The target is a DUF6817 domain-containing protein from Oxalobacteraceae.

Target sequence: MKTTIAPELMALLKDLNVAKFPHLHGSAQDHLLGVYEILANWGNTEEVCRGGLFHNIYGTEVFKPQAVSLTQRQAIAQVIGARAEELAFLFCVTRRVGFFDDHVDPQRATLWDEVHKCKIVVDAATIAVLMEIEIANGIEQFSPDLQLAAADARQLLLMSEWMCKQSAGRVSAAAHEDLSAVIDYMRGALAA

Starting minibinder sequence: MTSDEYYQAIGELAIQKARSPSEKEREELAKQIDKLLKEFRKEYGPDVLEGYTGENMVLAVFFY

Folding the sequences together gives this model.
Amino acid sequence: MKTTIAPELMALLKDLNVAKFPHLHGSAQDHLLGVYEILANWGNTEEVCRGGLFHNIYGTEVFKPQAVSLTQRQAIAQVIGARAEELAFLFCVTRRVGFFDDHVDPQRATLWDEVHKCKIVVDAATIAVLMEIEIANGIEQFSPDLQLAAADARQLLLMSEWMCKQSAGRVSAAAHEDLSAVIDYMRGALAA
Amino acid sequence: MTSDEYYQAIGELAIQKARSPSEKEREELAKQIDKLLKEFRKEYGPDVLEGYTGENMVLAVFFY
Repeated sequence: MKTTIAPELMALLKDLNVAKFPHLHGSAQDHLLGVYEILANWGNTEEVCRGGLFHNIYGTEVFKPQAVSLTQRQAIAQVIGARAEELAFLFCVTRRVGFFDDHVDPQRATLWDEVHKCKIVVDAATIAVLMEIEIANGIEQFSPDLQLAAADARQLLLMSEWMCKQSAGRVSAAAHEDLSAVIDYMRGALAA
Repeated sequence: MTSDEYYQAIGELAIQKARSPSEKEREELAKQIDKLLKEFRKEYGPDVLEGYTGENMVLAVFFY
């Protein structure tokens, strides 16, 4: 399915020259557009899809170079929307495994901001969409033709299984189904 | 090399490793990644790609 993205978003993506980290398939821009499309296909709001499209612009735990400075958050928010920018900000500055933690207070989850060395409290709805985006991020990189060493494949499977367990009932049914299918595929490949 | 160049080189090797059918080639690529990681951290600090090795760099590619 071909997804139409607003011209101002495409212009921003091009201006930022995002993501020099190599991808398993496609360009860095193709990856981000793929994340947007997956989120849209799962039925997410435009705000969430835009959060996914720009999820790495301030750097991430994995890839620290910033396409745009954290001093420019307001300018980014003017283009992509405040909620989308908030999601991208949280995705960039926190450790993503923390989205999947067991949270004692169902209305208040605590994330650790690695950049500013402080706690950020978010609600359950925000955690759910952050999990949704991370699942889309991983699925976009998955390919059935991957030939991982057994040890690598087992680590990725264990991480995927943990993400699936922690997100069950908290993310969209479509996200859960797609993650489950990837897990089933990997289990089959490892048994062979 | 610059930070961007290290990320590019390490990521490309990790992708090569992930797609390689040869256990010997995967082991060699893991060693090349480990060498680049040592150089990268020496030049840019111990926190870059913290917790990743040549063996598990595929996880960084998945969660980038």

Every structure and every effect on binding described here comes from computation rather than experiment.

What happens when the starting binder, our first parent, receives Tyr7Glu and Leu59Arg? The pair is predicted to be strongly deleterious and is dropped. In the parent, binder Tyr7 on helix 1 rests against target Phe21, Phe63 and Pro65, while binder Leu59 on helix 3 meets target Leu156. Charged side chains probably suit these nonpolar surfaces poorly, but the design cannot be placed reliably, and neither edit can be blamed alone.

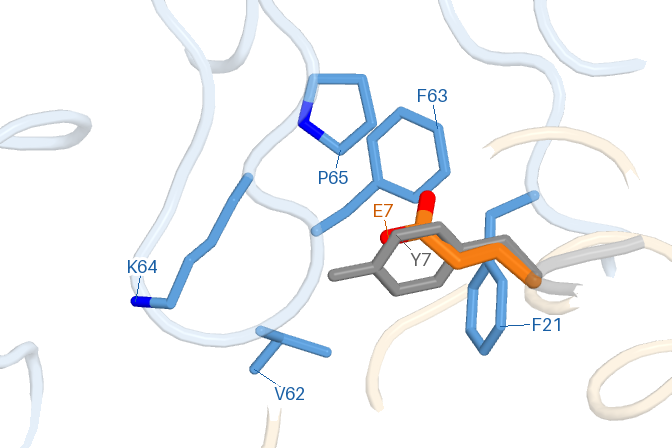
Tyr7Glu is laid onto the parent's pose near target Phe21, Phe63 and Pro65, with the old side chain gray, the new one orange and target residues blue. Here and below, any dashes link polar atoms that lie close in one sampled model; the text counts only contacts that most of the models share.

Does Ser20Ala, in the loop after helix 1, make a difference? It is predicted to be neutral, so the parent stays. Serine and alanine both merely graze target Gln147, which suggests that the hydroxyl contributes little.

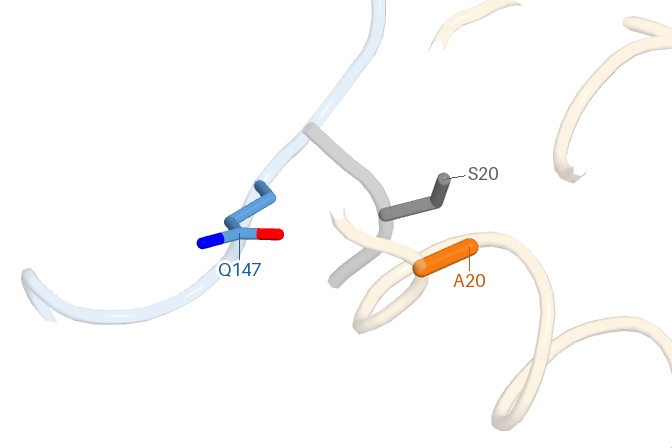
Ser20Ala is shown beside target Gln147.

How does helix 1 respond to Tyr7Ala with Ala18His? Predicted affinity is far lower, and the edits are discarded. Alanine removes the ring that lay on the target's loops, while histidine adds bulk where the binder's backbone hydrogen-bonded to that of target Gln147. Lost packing or crowding could be responsible, though there is no trustworthy model of the complex to tell which.

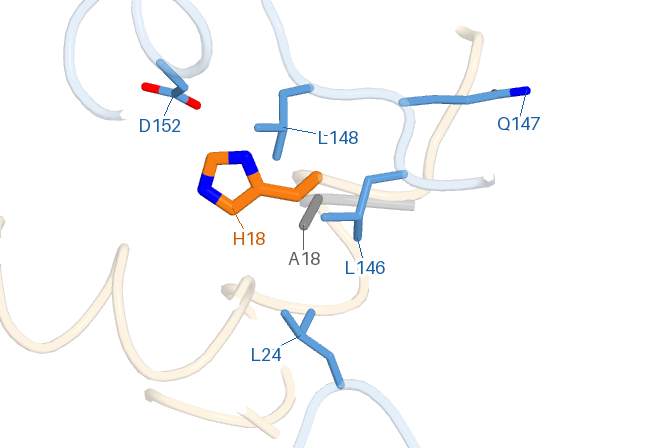
Ala18His is overlaid on the parent's pose near target Leu24, Leu146 and Gln147.

What about Glu12Asp in helix 1 with Ala60Leu in helix 3? Predicted affinity is about the same, and neither is kept. The shorter binder Asp12 nearly loses touch with target Pro22, whereas binder Leu60 reaches target Val62. The loss and gain may cancel, or both may be unimportant.

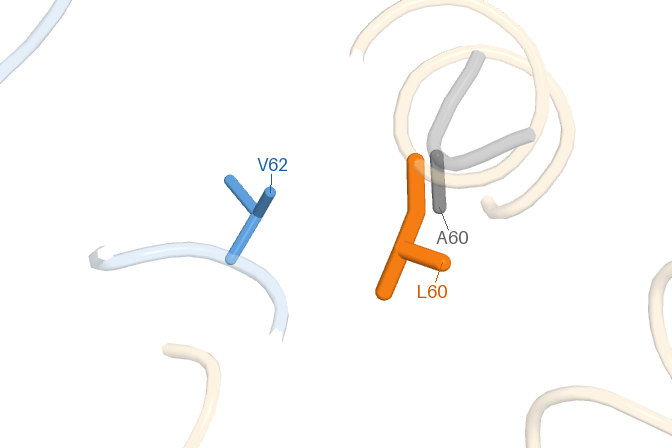
Ala60Leu appears next to target Val62.

Where do Ser3Leu and Tyr7Ile, both in helix 1, leave the binder? They are predicted to be neutral, and the parent stands. Binder Ile7 still meets target Phe63 but gives up tyrosine's other contacts, including a hydrogen bond to the backbone of target Lys64. Binder Leu3 now covers target Lys64 and Pro65, so two aliphatic side chains may be sharing the work of one ring.

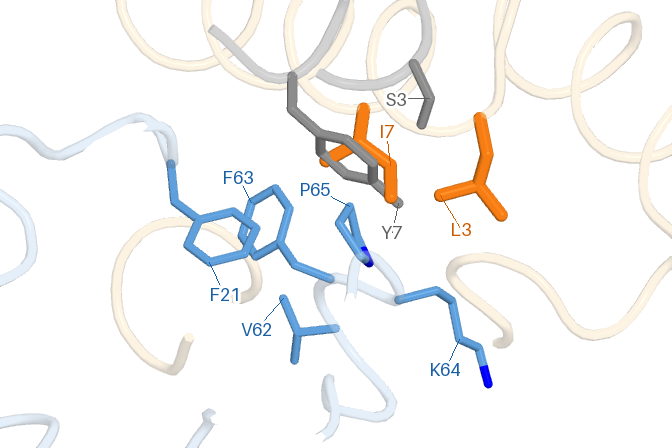
Tyr7Ile and Ser3Leu are drawn with target Phe63, Lys64 and Pro65.

What follows from Arg19Lys in helix 1 and Glu55Gln in a loop? Predicted binding hardly moves, so the parent is unchanged. Binder Lys19 loses arginine's salt bridge to target Asp145, but keeps the hydrogen bond to the backbone of target Leu24 and also leans on that residue. Binder Gln55 removes a negative charge near target Asp152, a relief that might offset the lost bridge.

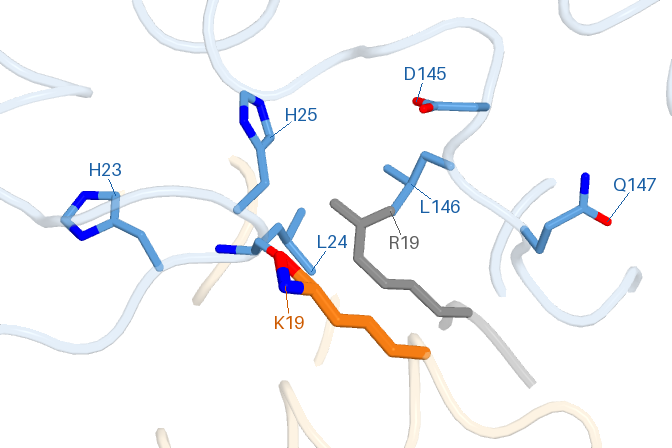
Arg19Lys is shown with target Leu24 and Asp145.

And if Arg19Lys is paired with Gln8Tyr instead? This design is predicted to boost binding greatly and becomes the parent. On helix 1, binder Gln8 packed only against target Pro22, whereas Tyr8 spreads over target Phe21, Pro22, Phe63 and Pro65. Aromatic rings sit well against proline and phenylalanine. Binder Lys19 behaves as in the previous design, so tyrosine is the likelier source of the gain, although it is not tested alone.

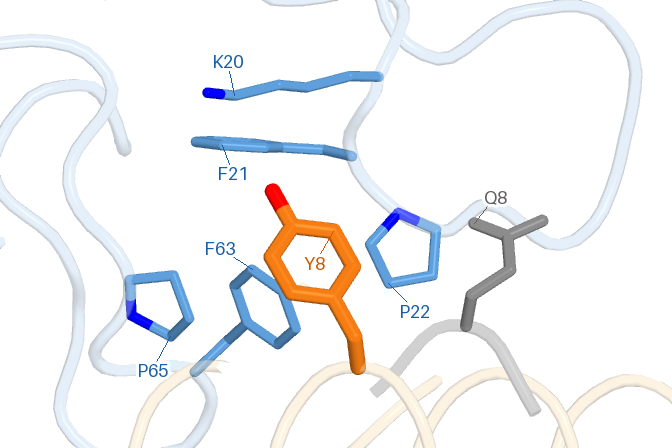
Gln8Tyr is drawn among target Phe21, Pro22, Phe63 and Pro65.

Further along helix 1, what does Ile15His do? It is predicted to diminish binding and is set aside. Isoleucine lay against target Pro22 and His23, while histidine meets target Leu24 instead, and binder Lys19 loses both its packing and its hydrogen bond there. The more polar, flat ring seems to fit less well and to disturb its neighbor.

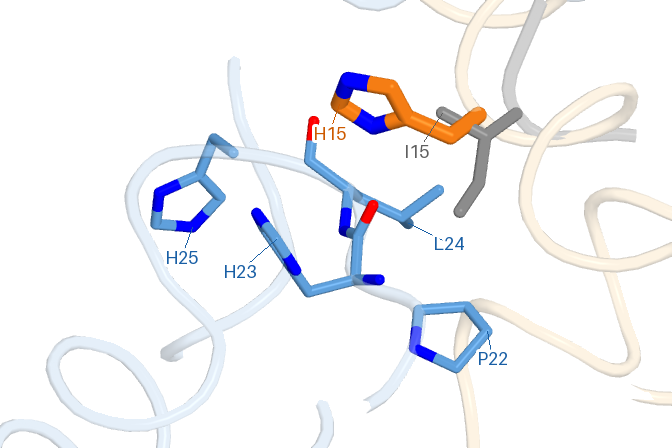
Ile15His appears with target Pro22, His23 and Leu24.

How does Tyr7Leu fare alongside Glu55Arg? Predicted affinity is much lower, so the parent remains. Binder Tyr7 had covered target Phe63, Lys64 and Pro65, and binder Glu55 sat near the like charge of target Asp152. Arginine might be expected to attract that aspartate, yet no dependable binding arrangement emerges. Isoleucine was tolerated at position 7 in the company of binder Leu3, so losing the ring need not be the whole explanation.

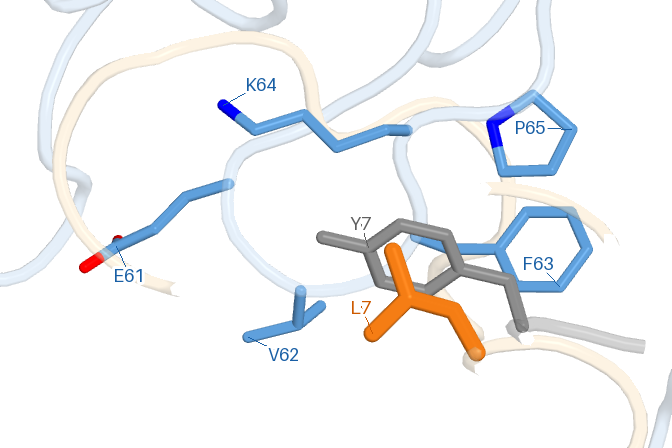
Tyr7Leu is superimposed on the parent's pose beside target Phe63, Lys64 and Pro65.

What is the effect of Ala18Ile on its own? It is predicted to be beneficial and is carried forward. Binder position 18 trades its backbone hydrogen bond with target Gln147 for packing against target Leu24. Elsewhere, binder Arg26 gains contact with target Ala149 and binder Val58 with target Leu156, while binder Val61 leaves target Leu24. A larger hydrophobic side chain plausibly suits this leucine-rich patch.

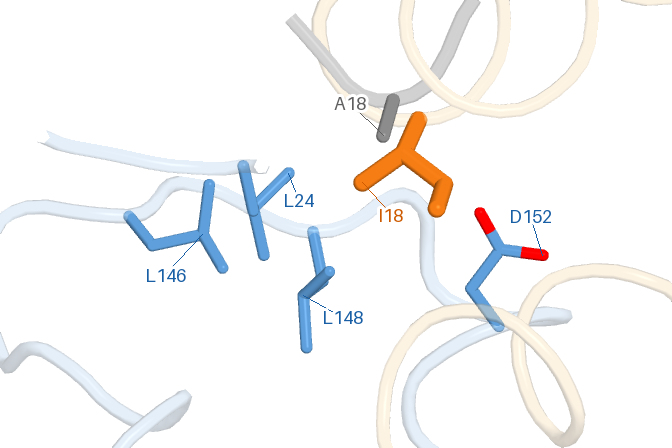
Ala18Ile is shown among target Leu24, Leu146 and Leu148.

Does the loop edit Glu55Thr matter? It is predicted to be neutral and is not retained. In this parent, glutamate only skims target Ala151, Asp152 and Gln155. With threonine, a backbone hydrogen bond forms to target Gln155, but such a bond may be worth little more than the bonds to water it replaces.

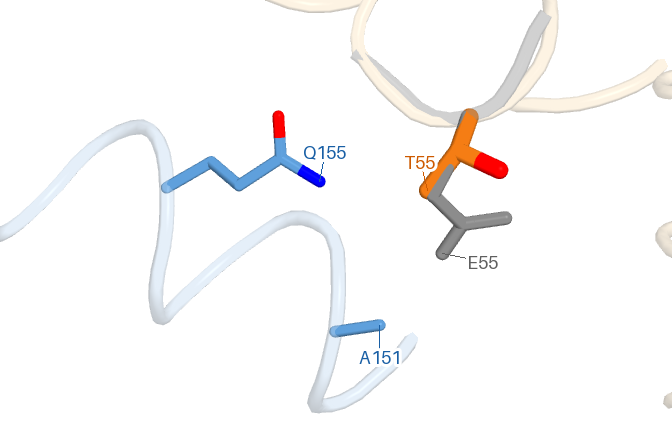
Glu55Thr is drawn beside target Ala151 and Gln155.

What if Tyr8Phe removes the hydroxyl from the binder's ring? Predicted affinity is essentially unchanged, and tyrosine stays. Phenylalanine preserves the contacts with target Pro22, Phe63 and Pro65 and adds target Phe21, which tyrosine does not pack against in this parent. The hydroxyl therefore appears dispensable.

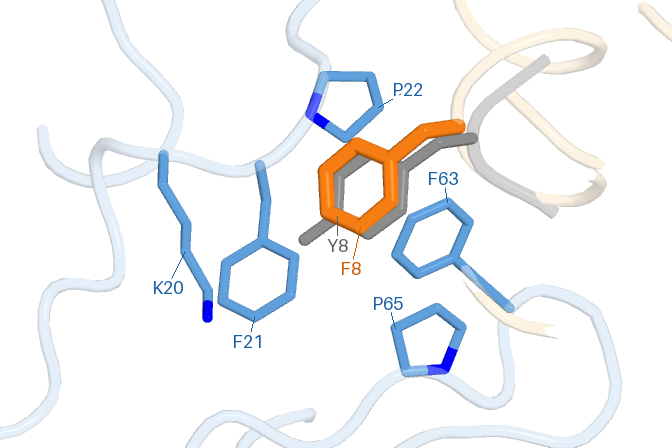
Tyr8Phe appears with target Phe21, Pro22, Phe63 and Pro65.

What comes of Tyr8Ile combined with Asp34Asn in helix 2? The pair is predicted to be neutral and is not adopted. Binder Ile8 holds on to target Pro22 and Phe63 but not Pro65, and binder residue 34 makes no lasting contact in either form. Hydrophobic bulk may be enough at position 8, perhaps helped by new contacts such as binder Ile18 with target Leu146.

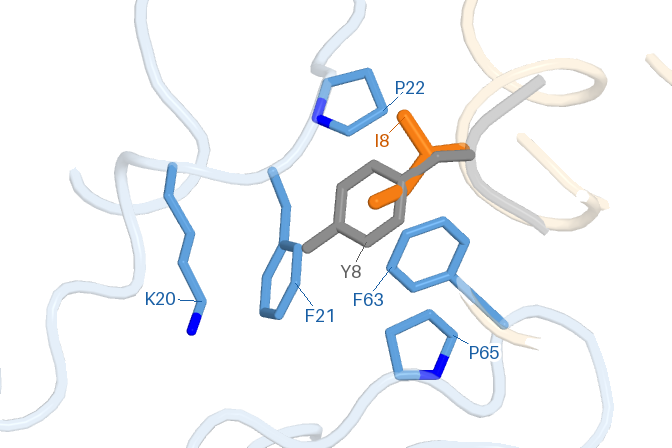
Tyr8Ile is shown near target Pro22, Phe63 and Pro65.

How do Lys17Arg in helix 1 and Phe63Ala in helix 3 affect the binder? Predicted affinity is higher, and both pass into the parent. Binder Arg17 maintains the salt bridge to target Asp152. Binder Ala63 gives up the ring's packing against target Glu134, Gly138, Met159 and Met163, touches target Val62, and retains backbone hydrogen bonds to target Arg96 and Asn137. The contacts do not readily explain the gain. Arginine may pair better with aspartate, or the ring may have been crowded, but the edits are not tested separately.

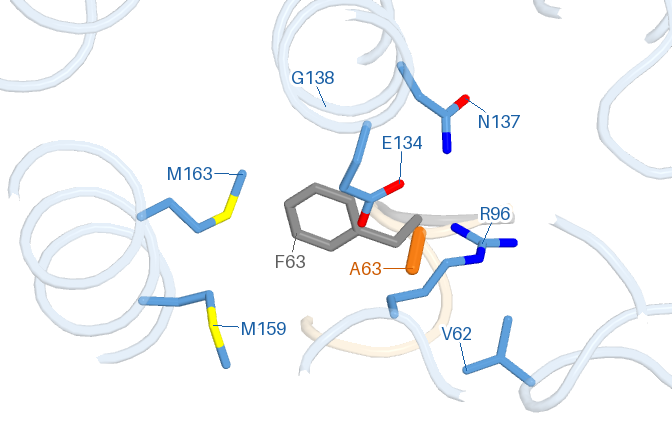
Binder Phe63Ala is drawn with target Val62, Arg96, Glu134, Asn137 and Met159.

What about Tyr7Trp together with Arg26Lys in helix 2? Predicted binding stays level, so the parent is kept. Binder Trp7 adds target Val62 to tyrosine's contacts, but binder Leu49 and Tyr52 both lose that valine, suggesting that packing is just redistributed. Binder Lys26 meets target Ala149 as arginine did.

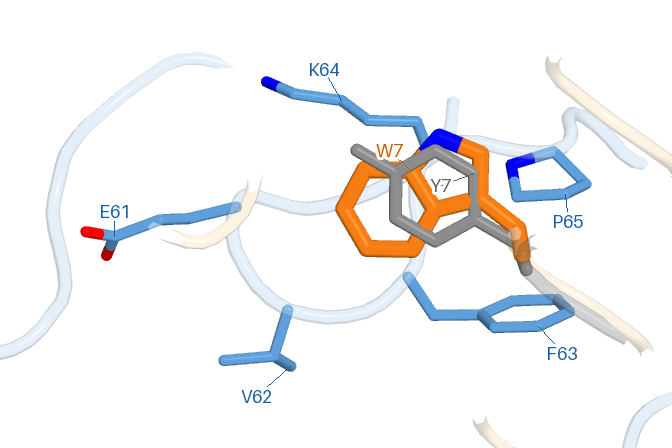
Tyr7Trp appears beside target Val62, Phe63, Lys64 and Pro65.

What happens with Tyr8Gln and, at the binder's C-terminus, Tyr64His? The combination is predicted to be deleterious and is dropped. Binder Gln8 only brushes the target where tyrosine packed broadly. Binder His64 keeps contact with target Phe63 and His55 and gains His23, but loses target Pro22, Val62 and the backbone hydrogen bond to Asn56. Both edits reduce nonpolar surface, so either or both could account for the decline.

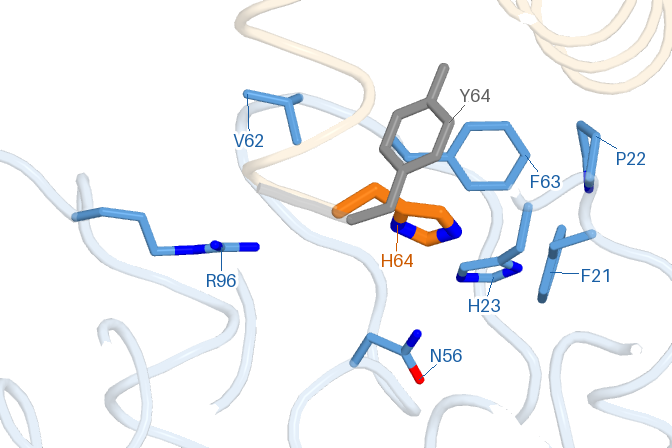
Tyr64His is shown with target His23, Asn56, Val62 and Phe63.

The best design of the series carries Gln8Tyr, Lys17Arg, Ala18Ile, Arg19Lys and Phe63Ala, and its predicted affinity is far higher than that of the start.

Final sequence: MTSDEYYYAIGELAIQRIKSPSEKEREELAKQIDKLLKEFRKEYGPDVLEGYTGENMVLAVFAY

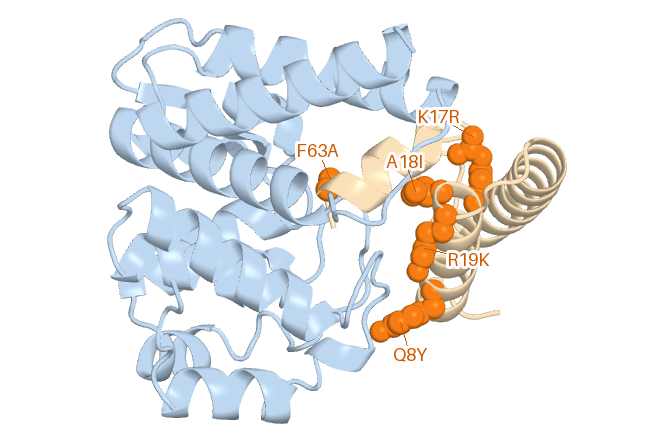
The whole final complex shows the target in pale blue and the binder in pale orange, with side chains that differ from the start as orange spheres.

The predictions favor a binder whose first helix lays hydrophobic side chains over the target loops bearing Phe21, Pro22, Leu24, Phe63 and Pro65. At binder position 8, tyrosine, phenylalanine and isoleucine all serve. Position 7 accepts tyrosine or tryptophan, and isoleucine in a design that also has Leu3. Isoleucine is preferred at positions 15 and 18, with a positive charge at 17 facing target Asp152, and lysine or arginine at 19 to bond with the backbone of target Leu24.

At the other end of the modelled interface, binder Val58, Leu59 and Phe62 gather around target Leu156, although positions 58 and 62 are never varied. Binder position 63 can be small, since its backbone hydrogen bonds survive without the ring, while Tyr64 offers an aromatic surface to target Pro22, Val62 and Phe63.

The predictions argue against histidine at binder position 15. Less certainly, because these edits come in pairs, they disfavor glutamate, alanine or leucine at 7, glutamine at 8, histidine at 18 or 64, and arginine at 55 or 59. Overall, they favor keeping the target's nonpolar patches covered by well-fitting hydrophobic side chains.